# Reshaping a nanobody against a cupin domain protein

The nanobody in this study covers a stretch of β-strands, adjoining loops and a short helical segment on an (S)-ureidoglycine aminohydrolase cupin domain-containing protein from Alphaproteobacteria. This surface mixes hydrophobic side chains with charges of both signs. All structures and binding effects described here are computed, not measured.

Target sequence: MNKGLITNFSKNAPVRQVVDDTKNNISGDPLFGRWLHFEDRSGVIRSGVWEANKSVFLDVMDGIVEFCQIIEGEVTIKSLDDGTVQTMKVGDAFVMENGSRMEWTVDNYVKKTFVIVRIAENRD

Starting nanobody: QVQLQESGGGLVQAGGSLRLTCALSERLRDADILGWFRQPPGKEREFVASLFTVSEVAHYTDSVKGRFTISRDNAENTLYLQMNSLKTEDTAVYYCAADYGSWNYRSLDFGYWGQGTQVTVSS

In silico complex, binder last:
Amino acid sequence: MNKGLITNFSKNAPVRQVVDDTKNNISGDPLFGRWLHFEDRSGVIRSGVWEANKSVFLDVMDGIVEFCQIIEGEVTIKSLDDGTVQTMKVGDAFVMENGSRMEWTVDNYVKKTFVIVRIAENRD
Amino acid sequence: QVQLQESGGGLVQAGGSLRLTCALSERLRDADILGWFRQPPGKEREFVASLFTVSEVAHYTDSVKGRFTISRDNAENTLYLQMNSLKTEDTAVYYCAADYGSWNYRSLDFGYWGQGTQVTVSS
């Protein structure tokens, strides 16, 4: 558990990780970038910055809820549950609830901040 | 190329112990979750144990709690499963696995899998 510290994403950036999402890739570049700025000691919360190049991929919220805010570029997200389609642009913020299934289309590039919360250990 | 390699399987008497080892390639060093799964004879693959790599939180299927321990050696990039008090029901092919992104520790939808190592527990 953190001791009440503040983690400022604009300072002391962590090492950029490569996230290999080939298993969910539909087309384009399956390798994403991630700066994991924060993870709590109990493994419940992660937060940081994430980026993707041109790609189409499946994104499923399985035991987690994710908050995102777009900080660069844009992405189009199609809900595979009800067919709604939204294009998210810089400044847009959204939550993907546990159990949701989305298809992301990145035409050029997108970068976002995120918070992921693990809310169920497959109990729901 | 997927590069997880299990070793340490074999034949053991009930009540005995084995330690399984999974060598991970450097490309998997940033994986979010590591796991052990098993496929008993004539059955589907099932969850055994998992380890979140940063928080080091472990989860176990009920039938192995208190008997099996998952651990990782970061310097050697190696995942272990210590199996104590083995039962004939633990007979299976054991697989190590690694994944990124979602934290569903019980899912069979891991992105990377080893080839498997046979564990046979005789009575």

Numbering runs sequentially along each chain, not by an antibody scheme. In the binder's first recognition loop, CDR1, Asp32 forms salt bridges with target Arg34 and Arg46. In CDR2, Val54 rests against target Glu39, while CDR3 reaches from target Asp20 and Lys23 to Ile64 and Arg118. Every swap is made in the binder, starting from the best version so far, called the working design.

## Trial 1: Asp32 to Tyr, Tyr105 to His, Phe110 to Tyr

With these swaps, the binder is predicted to grip the target worse, and they are dropped. The variant cannot be placed reliably, so the old contacts are the only guide. Tyrosine lacks the charge that paired Asp32 with target Arg34 and Arg46. That is a plausible cause, since binder Tyr105 and Phe110 had little or no contact to lose.

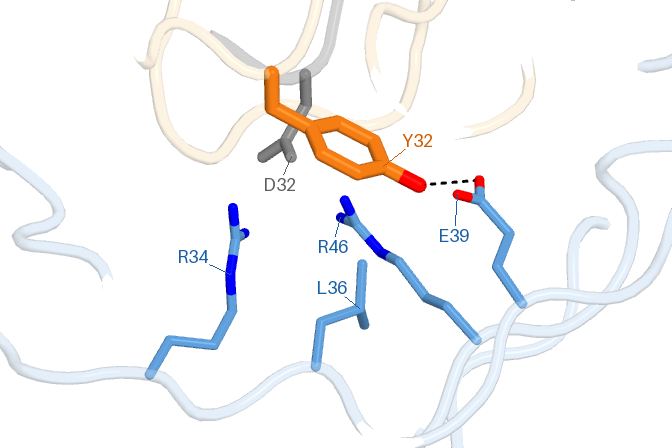
Asp32 to Tyr, with the old side chain gray, the new one orange, and target Arg34, Leu36, Glu39 and Arg46 blue. These views use one predicted model apiece and draw its polar contacts as dashes; the text goes by what most predictions agree on, which may be fewer bonds.

## Trial 2: Asp32 to Pro, Asp99 to Thr, Trp103 to Gln

Predicted affinity declines steeply from the working design, which stays. No dependable pose emerges. The swaps remove the charges that paired with target Arg34, Arg46 and Lys23, along with the ring that lay against Arg46, Ile64 and Arg118. Any of these losses could matter.

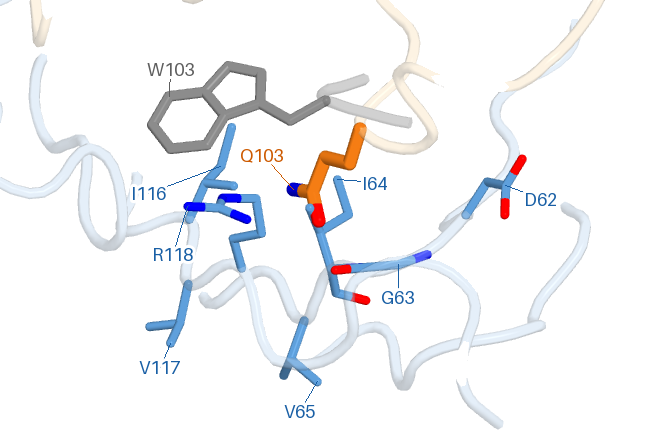
Trp103 to Gln, laid onto the earlier design's pose, near target Ile64, Ile116 and Arg118.

## Trial 3: Asp30 to Ser, Phe110 to Asn, Tyr112 to Phe

In predicted binding, these swaps leave the binder on par with the working design, and they are not adopted. Ser30 keeps the contact with target Gln17 and adds a backbone hydrogen bond to Arg34. Phe112, lacking a hydroxyl, loses the hydrogen bond to target Asp20 and leans on Lys23, while binder Arg27 meets Asp20. A backbone bond to target Lys23 passes from binder Asp109 to Asn110. Gains and losses appear to cancel.

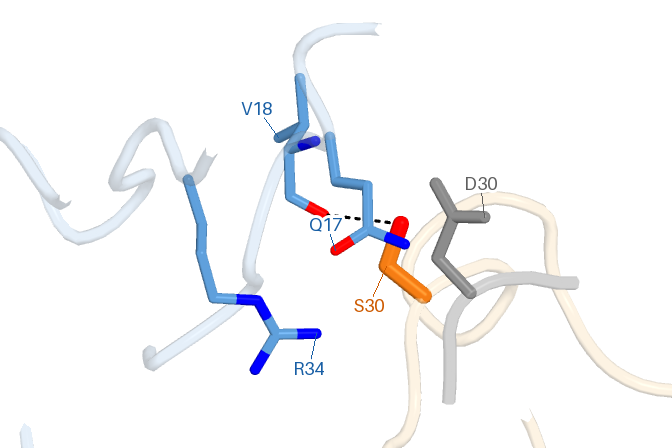
Asp30 to Ser beside target Gln17, Val18 and Arg34.

## Trial 4: Val57 to Ala, Tyr100 to Pro, Ser102 to Arg

With this set, the modelled grip is weaker, so the working design stands. The new pose is uncertain. Of the replaced residues, only Tyr100 made substantial contact, against target Val19 and Asp20. Proline removes that aromatic surface and may also distort CDR3.

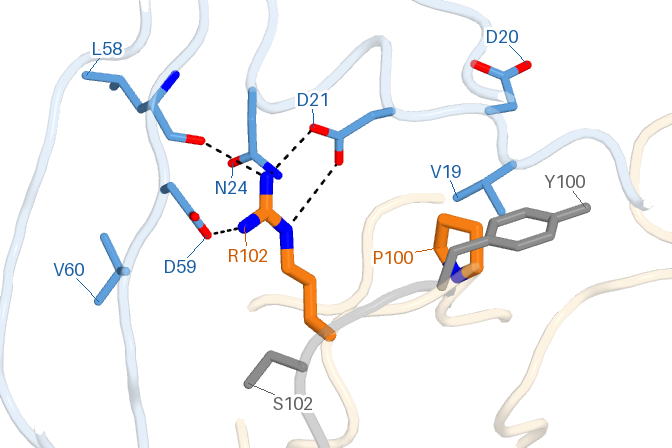
Ser102 to Arg and Tyr100 to Pro, with target Val19, Asp20, Asp21 and Asp59.

## Trial 5: Asp30 to Gly, Asp32 to Phe, Asn104 to Ser, Phe110 to Ser

Computed affinity declines, and the swaps are discarded. There is no trustworthy pose, but CDR1 gives up the side chain that met target Gln17 and the charge that paired with Arg34 and Arg46. Those losses seem more important than the CDR3 changes, where the old residues only grazed the target.

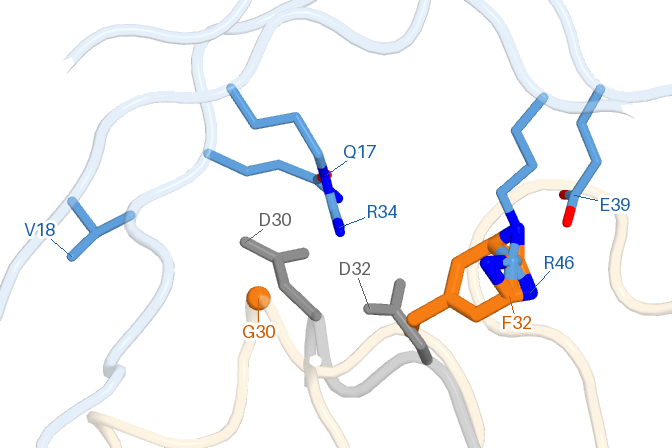
Asp32 to Phe and Asp30 to Gly near target Gln17, Arg34 and Arg46.

## Trial 6: Gly101 to Trp, Trp103 to Phe, Asn104 to Asp

These CDR3 swaps are predicted to make the binder superior to the working design, and all are carried forward. Gly101 had no steady contact. Trp101 lies against target Arg34, Trp50, Phe114 and Ile116, and its backbone hydrogen-bonds to Arg46. Phe103 keeps the old tryptophan's partners and adds target Gly43, Val44 and Ile116. Asp104 makes no lasting contact.

The pose shifts, costing binder Asp32 its bridge to target Arg46 and binder Val54 its contact with Glu39, while new hydrogen bonds reach target Thr22 and Asp20. Burying more hydrophobic surface probably outweighs the losses, though no swap is tested alone.

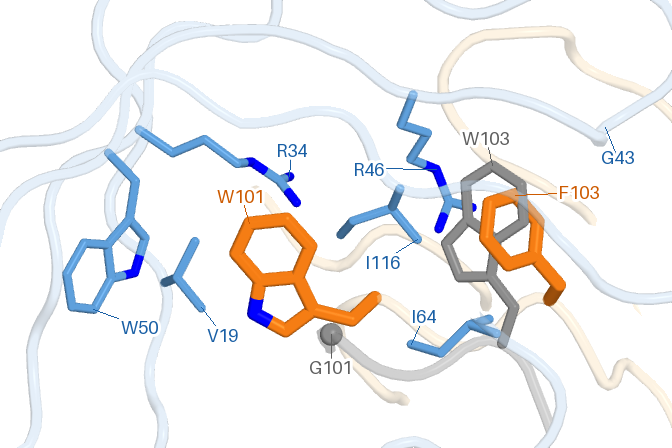
Trp103 to Phe and Gly101 to Trp among target Arg34, Arg46, Trp50, Ile64 and Ile116.

## Trial 7: Ala31 to Val, Ser102 to Leu, Gly111 to Asp

With these swaps, the binder is expected to grip better and becomes the working design. Where Gly111 only brushed target Lys23, Asp111 rests against it and forms a salt bridge, as binder Asp99 loses its own. Val31 and Leu102 make only glancing contact. Binder Asp32 switches its bridge from target Arg34 to Arg46 and approaches the like-charged Glu39. The new pairing with Lys23 may help, but it is part of a wider rearrangement.

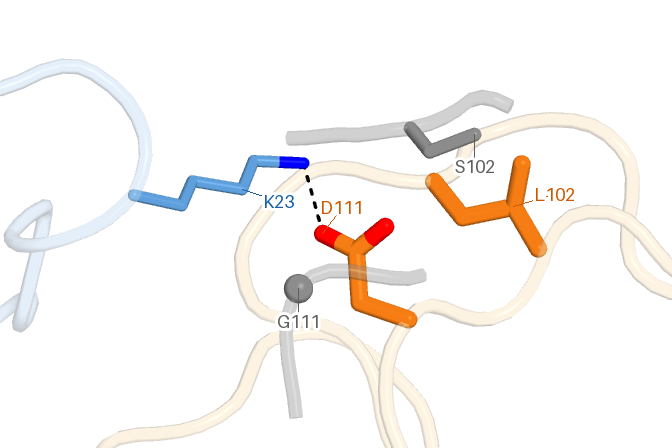
Gly111 to Asp and Ser102 to Leu, with target Lys23.

## Trial 8: Val54 to Tyr, Tyr105 to Asn, Asp111 to Tyr

Predicted affinity falls sharply, and the set is dropped. Tyr111 cannot keep the salt bridge to target Lys23, which may explain part of the fall. Val54 had been touching target Leu36, but without a reliable pose it is unclear whether tyrosine fits there.

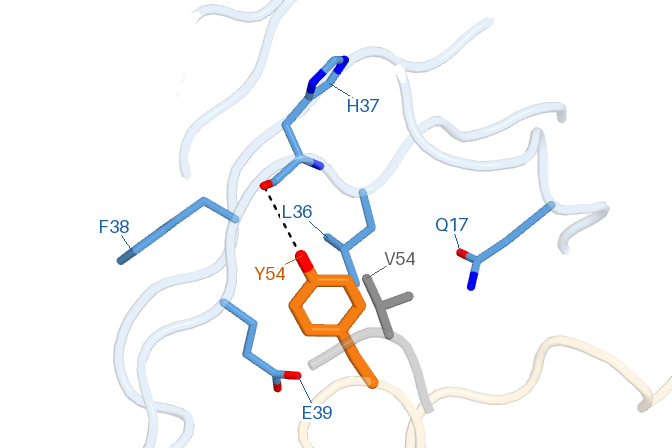
Val54 to Tyr beside target Leu36, His37, Phe38 and Glu39.

## Trial 9: Val31 to Phe, Val54 to Phe, Phe103 to Val

In modelled binding, this variant is far inferior to the working design and is set aside. Phe103 covered target Gly43 through Arg46, Ile116 and Arg118, whereas the small Val103 scarcely reaches Arg118. The pose moves, and binder Trp101 loses target Arg34 and Phe114. Phe54 extends from target Leu36 to Phe38 and Glu39, and Phe31 stays peripheral. The space vacated at binder position 103 is the likeliest cause.

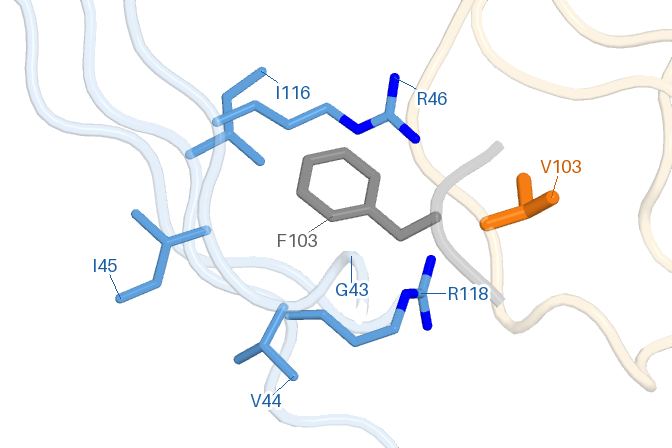
Phe103 to Val with target Gly43 through Arg46, Ile116 and Arg118.

## Trial 10: Ser55 to Gly, Tyr105 to Phe, Asp111 to Arg

With these swaps, the predicted grip is much worse, and none is kept. The variant finds no convincing pose. Arginine puts a positive charge where Asp111 paired with target Lys23, potentially turning attraction into repulsion. Gly55 also lacks the hydroxyl that bonded to target Glu39.

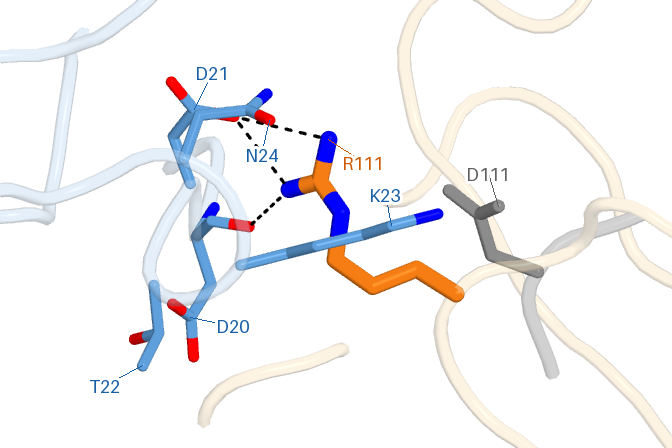
Asp111 to Arg near target Asp20 through Asn24.

## Trial 11: Val31 to Tyr, Val54 to Thr, Trp101 to Met

Computed affinity drops far below that of the working design, which is retained. The new contacts are uncertain, but flexible methionine is unlikely to replace the broad ring that spanned target Val19, Arg34, Trp50, Phe114 and Ile116. Thr54 also adds polarity where valine met target Leu36, and Tyr31 adds bulk at the rim.

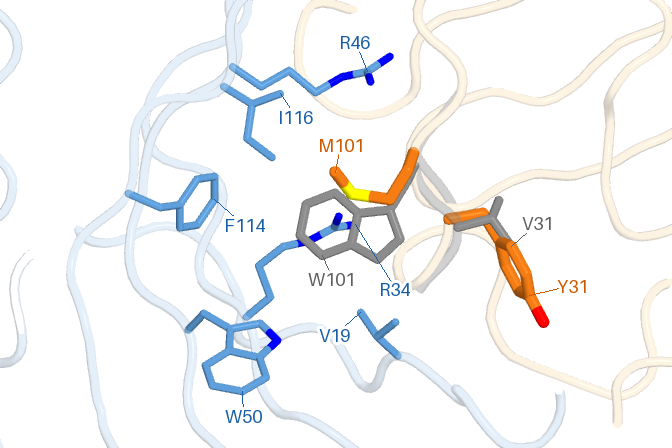
Trp101 to Met and Val31 to Tyr, with target Val19, Arg34, Trp50 and Phe114.

## Trial 12: Thr53 to Glu, Val54 to Phe, Val57 to Thr

These CDR2 swaps are expected to make binding superior, and they enter the working design. Val54 met only target Leu36, but Phe54 lies along Leu36, His37, Phe38 and Glu39. Glu53 has no stable partner, Thr57 eases away from target Arg41, and binder Trp101 gains packing against target Arg46. The wider coverage by Phe54 probably helps, which suggests that the same swap was not the problem in trial 9.

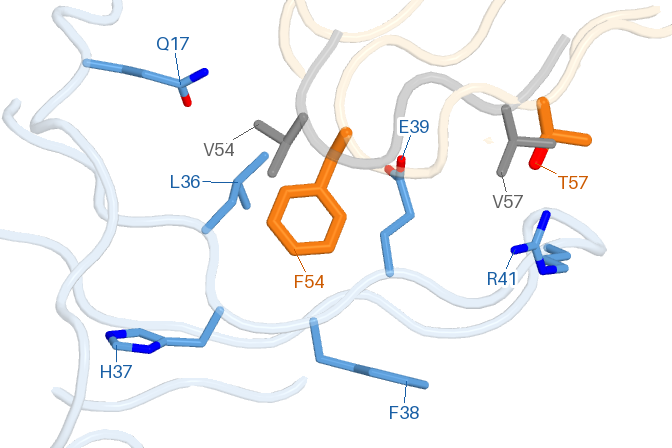
Val54 to Phe and Val57 to Thr beside target Leu36 through Glu39 and Arg41.

## Trial 13: Asp30 to Ile, Asp32 to Leu, Ser55 to Arg, Phe103 to Ile

With this set, the binder is predicted to grip far worse, so the working design stands. No pose is well supported. The nonpolar CDR1 replacements cannot reproduce Asp30's hydrogen bond to the backbone of target Val18 or Asp32's bridge to target Arg46. Ile103 remains hydrophobic but lacks a flat ring, so both polarity and shape may contribute.

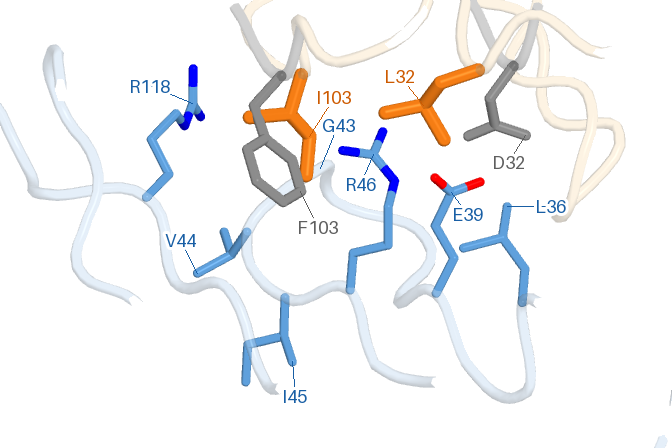
Phe103 to Ile and Asp32 to Leu, laid onto the earlier design's pose, near target Leu36, Arg46 and Arg118.

## Trial 14: Asp30 to Gln, Leu102 to Ala, Phe103 to Pro

Modelled affinity shows a large decline, and the swaps are rejected. The variant's placement is unresolved. Proline removes the ring lying between target Val44, Ile64 and Arg118, and may bend the neighbouring backbone, where binder Leu102 bonded to target Arg46. The longer Gln30 could also disturb the bond to target Val18.

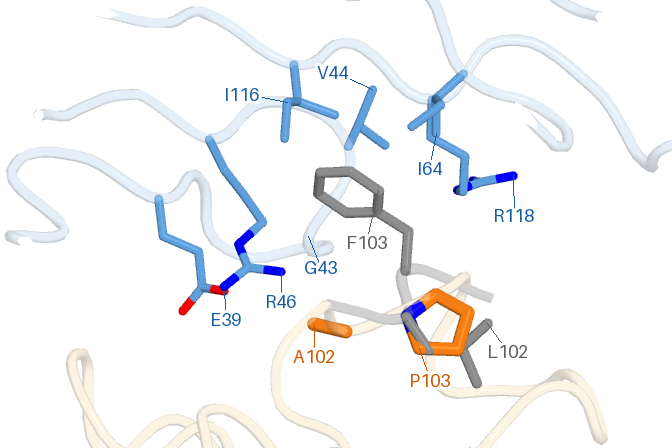
Phe103 to Pro and Leu102 to Ala, with target Val44, Arg46, Ile64 and Arg118.

## Trial 15: Phe52 to Lys, Thr57 to Asp, Phe103 to Asp

In predicted binding, these swaps make the binder far inferior, and they are dropped. Again there is no reliable pose. Although target Arg46 and Arg118 flank binder position 103, the site also contains Val44, Ile45, Ile64 and Ile116, and probably suits a ring better than a small charge. Lys52 also replaces the ring that touched target Glu39.

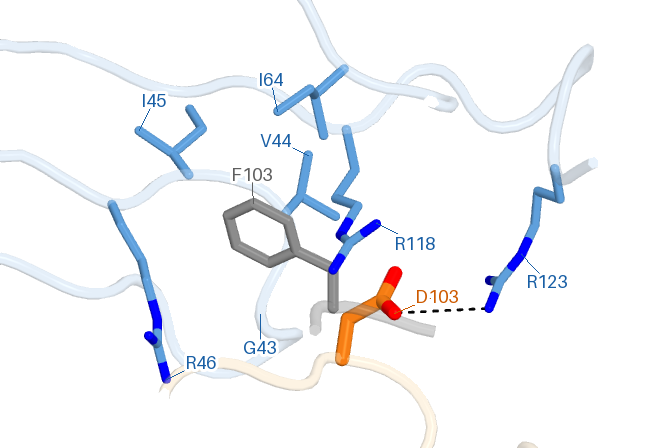
Phe103 to Asp among target Val44, Ile45, Arg46, Ile64 and Arg118.

## Trial 16: Phe52 to Arg, Ser55 to Asn, Ala58 to Glu, Phe110 to Tyr

With these swaps, the computed grip improves, and all are kept. The contacts do not explain why. Arg52 gives up packing against target Glu39 and sits near the like-charged Arg46, Asn55 loses a backbone bond to Glu39, and neither Glu58 nor Tyr110 engages the target steadily. Binder Tyr100 gains a hydrogen bond to the backbone of target Asp20, but binder Leu102 loses its bond to Arg46.

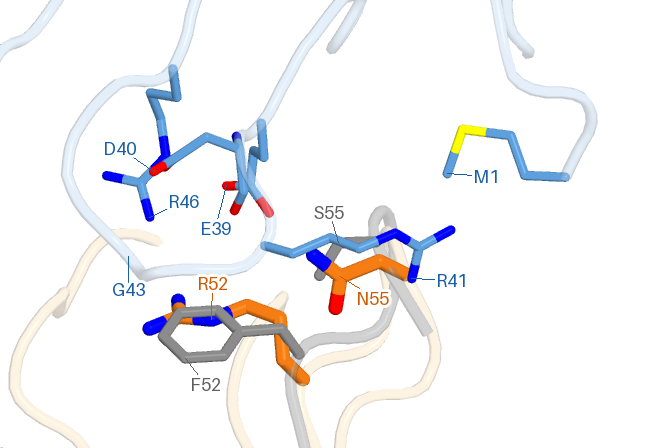
Ser55 to Asn and Phe52 to Arg near target Glu39, Asp40, Arg41 and Arg46.

## The resulting design

The design from trial 16 is the best overall, combining the swaps of trials 6, 7, 12 and 16. It is predicted to bind far better than the starting nanobody, and its interface is modelled with confidence.

Final nanobody: QVQLQESGGGLVQAGGSLRLTCALSERLRDVDILGWFRQPPGKEREFVASLREFNETEHYTDSVKGRFTISRDNAENTLYLQMNSLKTEDTAVYYCAADYWLFDYRSLDYDYWGQGTQVTVSS

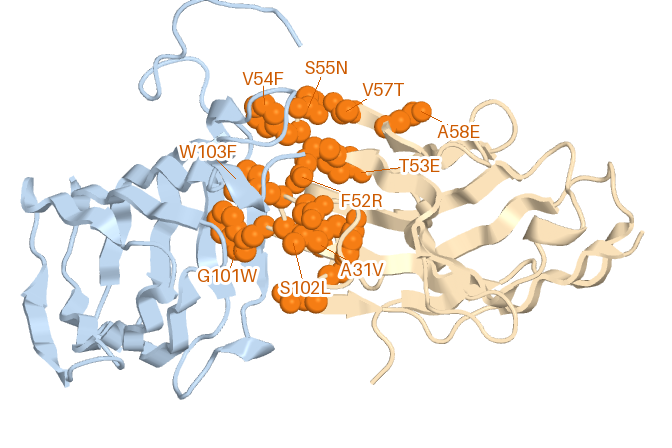
The whole final complex, with the target pale blue, the binder pale orange, and side chains that differ from the start as orange spheres.

## What this target wants from a binder

The predictions favor aromatic side chains at the heart of the interface. Binder Trp101 covers the patch around target Trp50 and Phe114, binder Phe103 sits among target Val44, Ile64 and Arg118, and binder Phe54 follows the target strand from Leu36 to Glu39. Binder Tyr100 extends this coverage to target Val19 and Asp20.

Around these rings, they favor complementary charges. Binder Asp32, Asp104 and Asp111 pair with target Arg46, Arg118 and Lys23 respectively, and binder Arg27 pairs with target Asp20.

They argue against nonaromatic residues at binder positions 101 and 103, proline at 100, and replacing the aspartates at 32 and 111. Because the swaps always come in groups, each preference is an inference from recurring patterns and modelled contacts.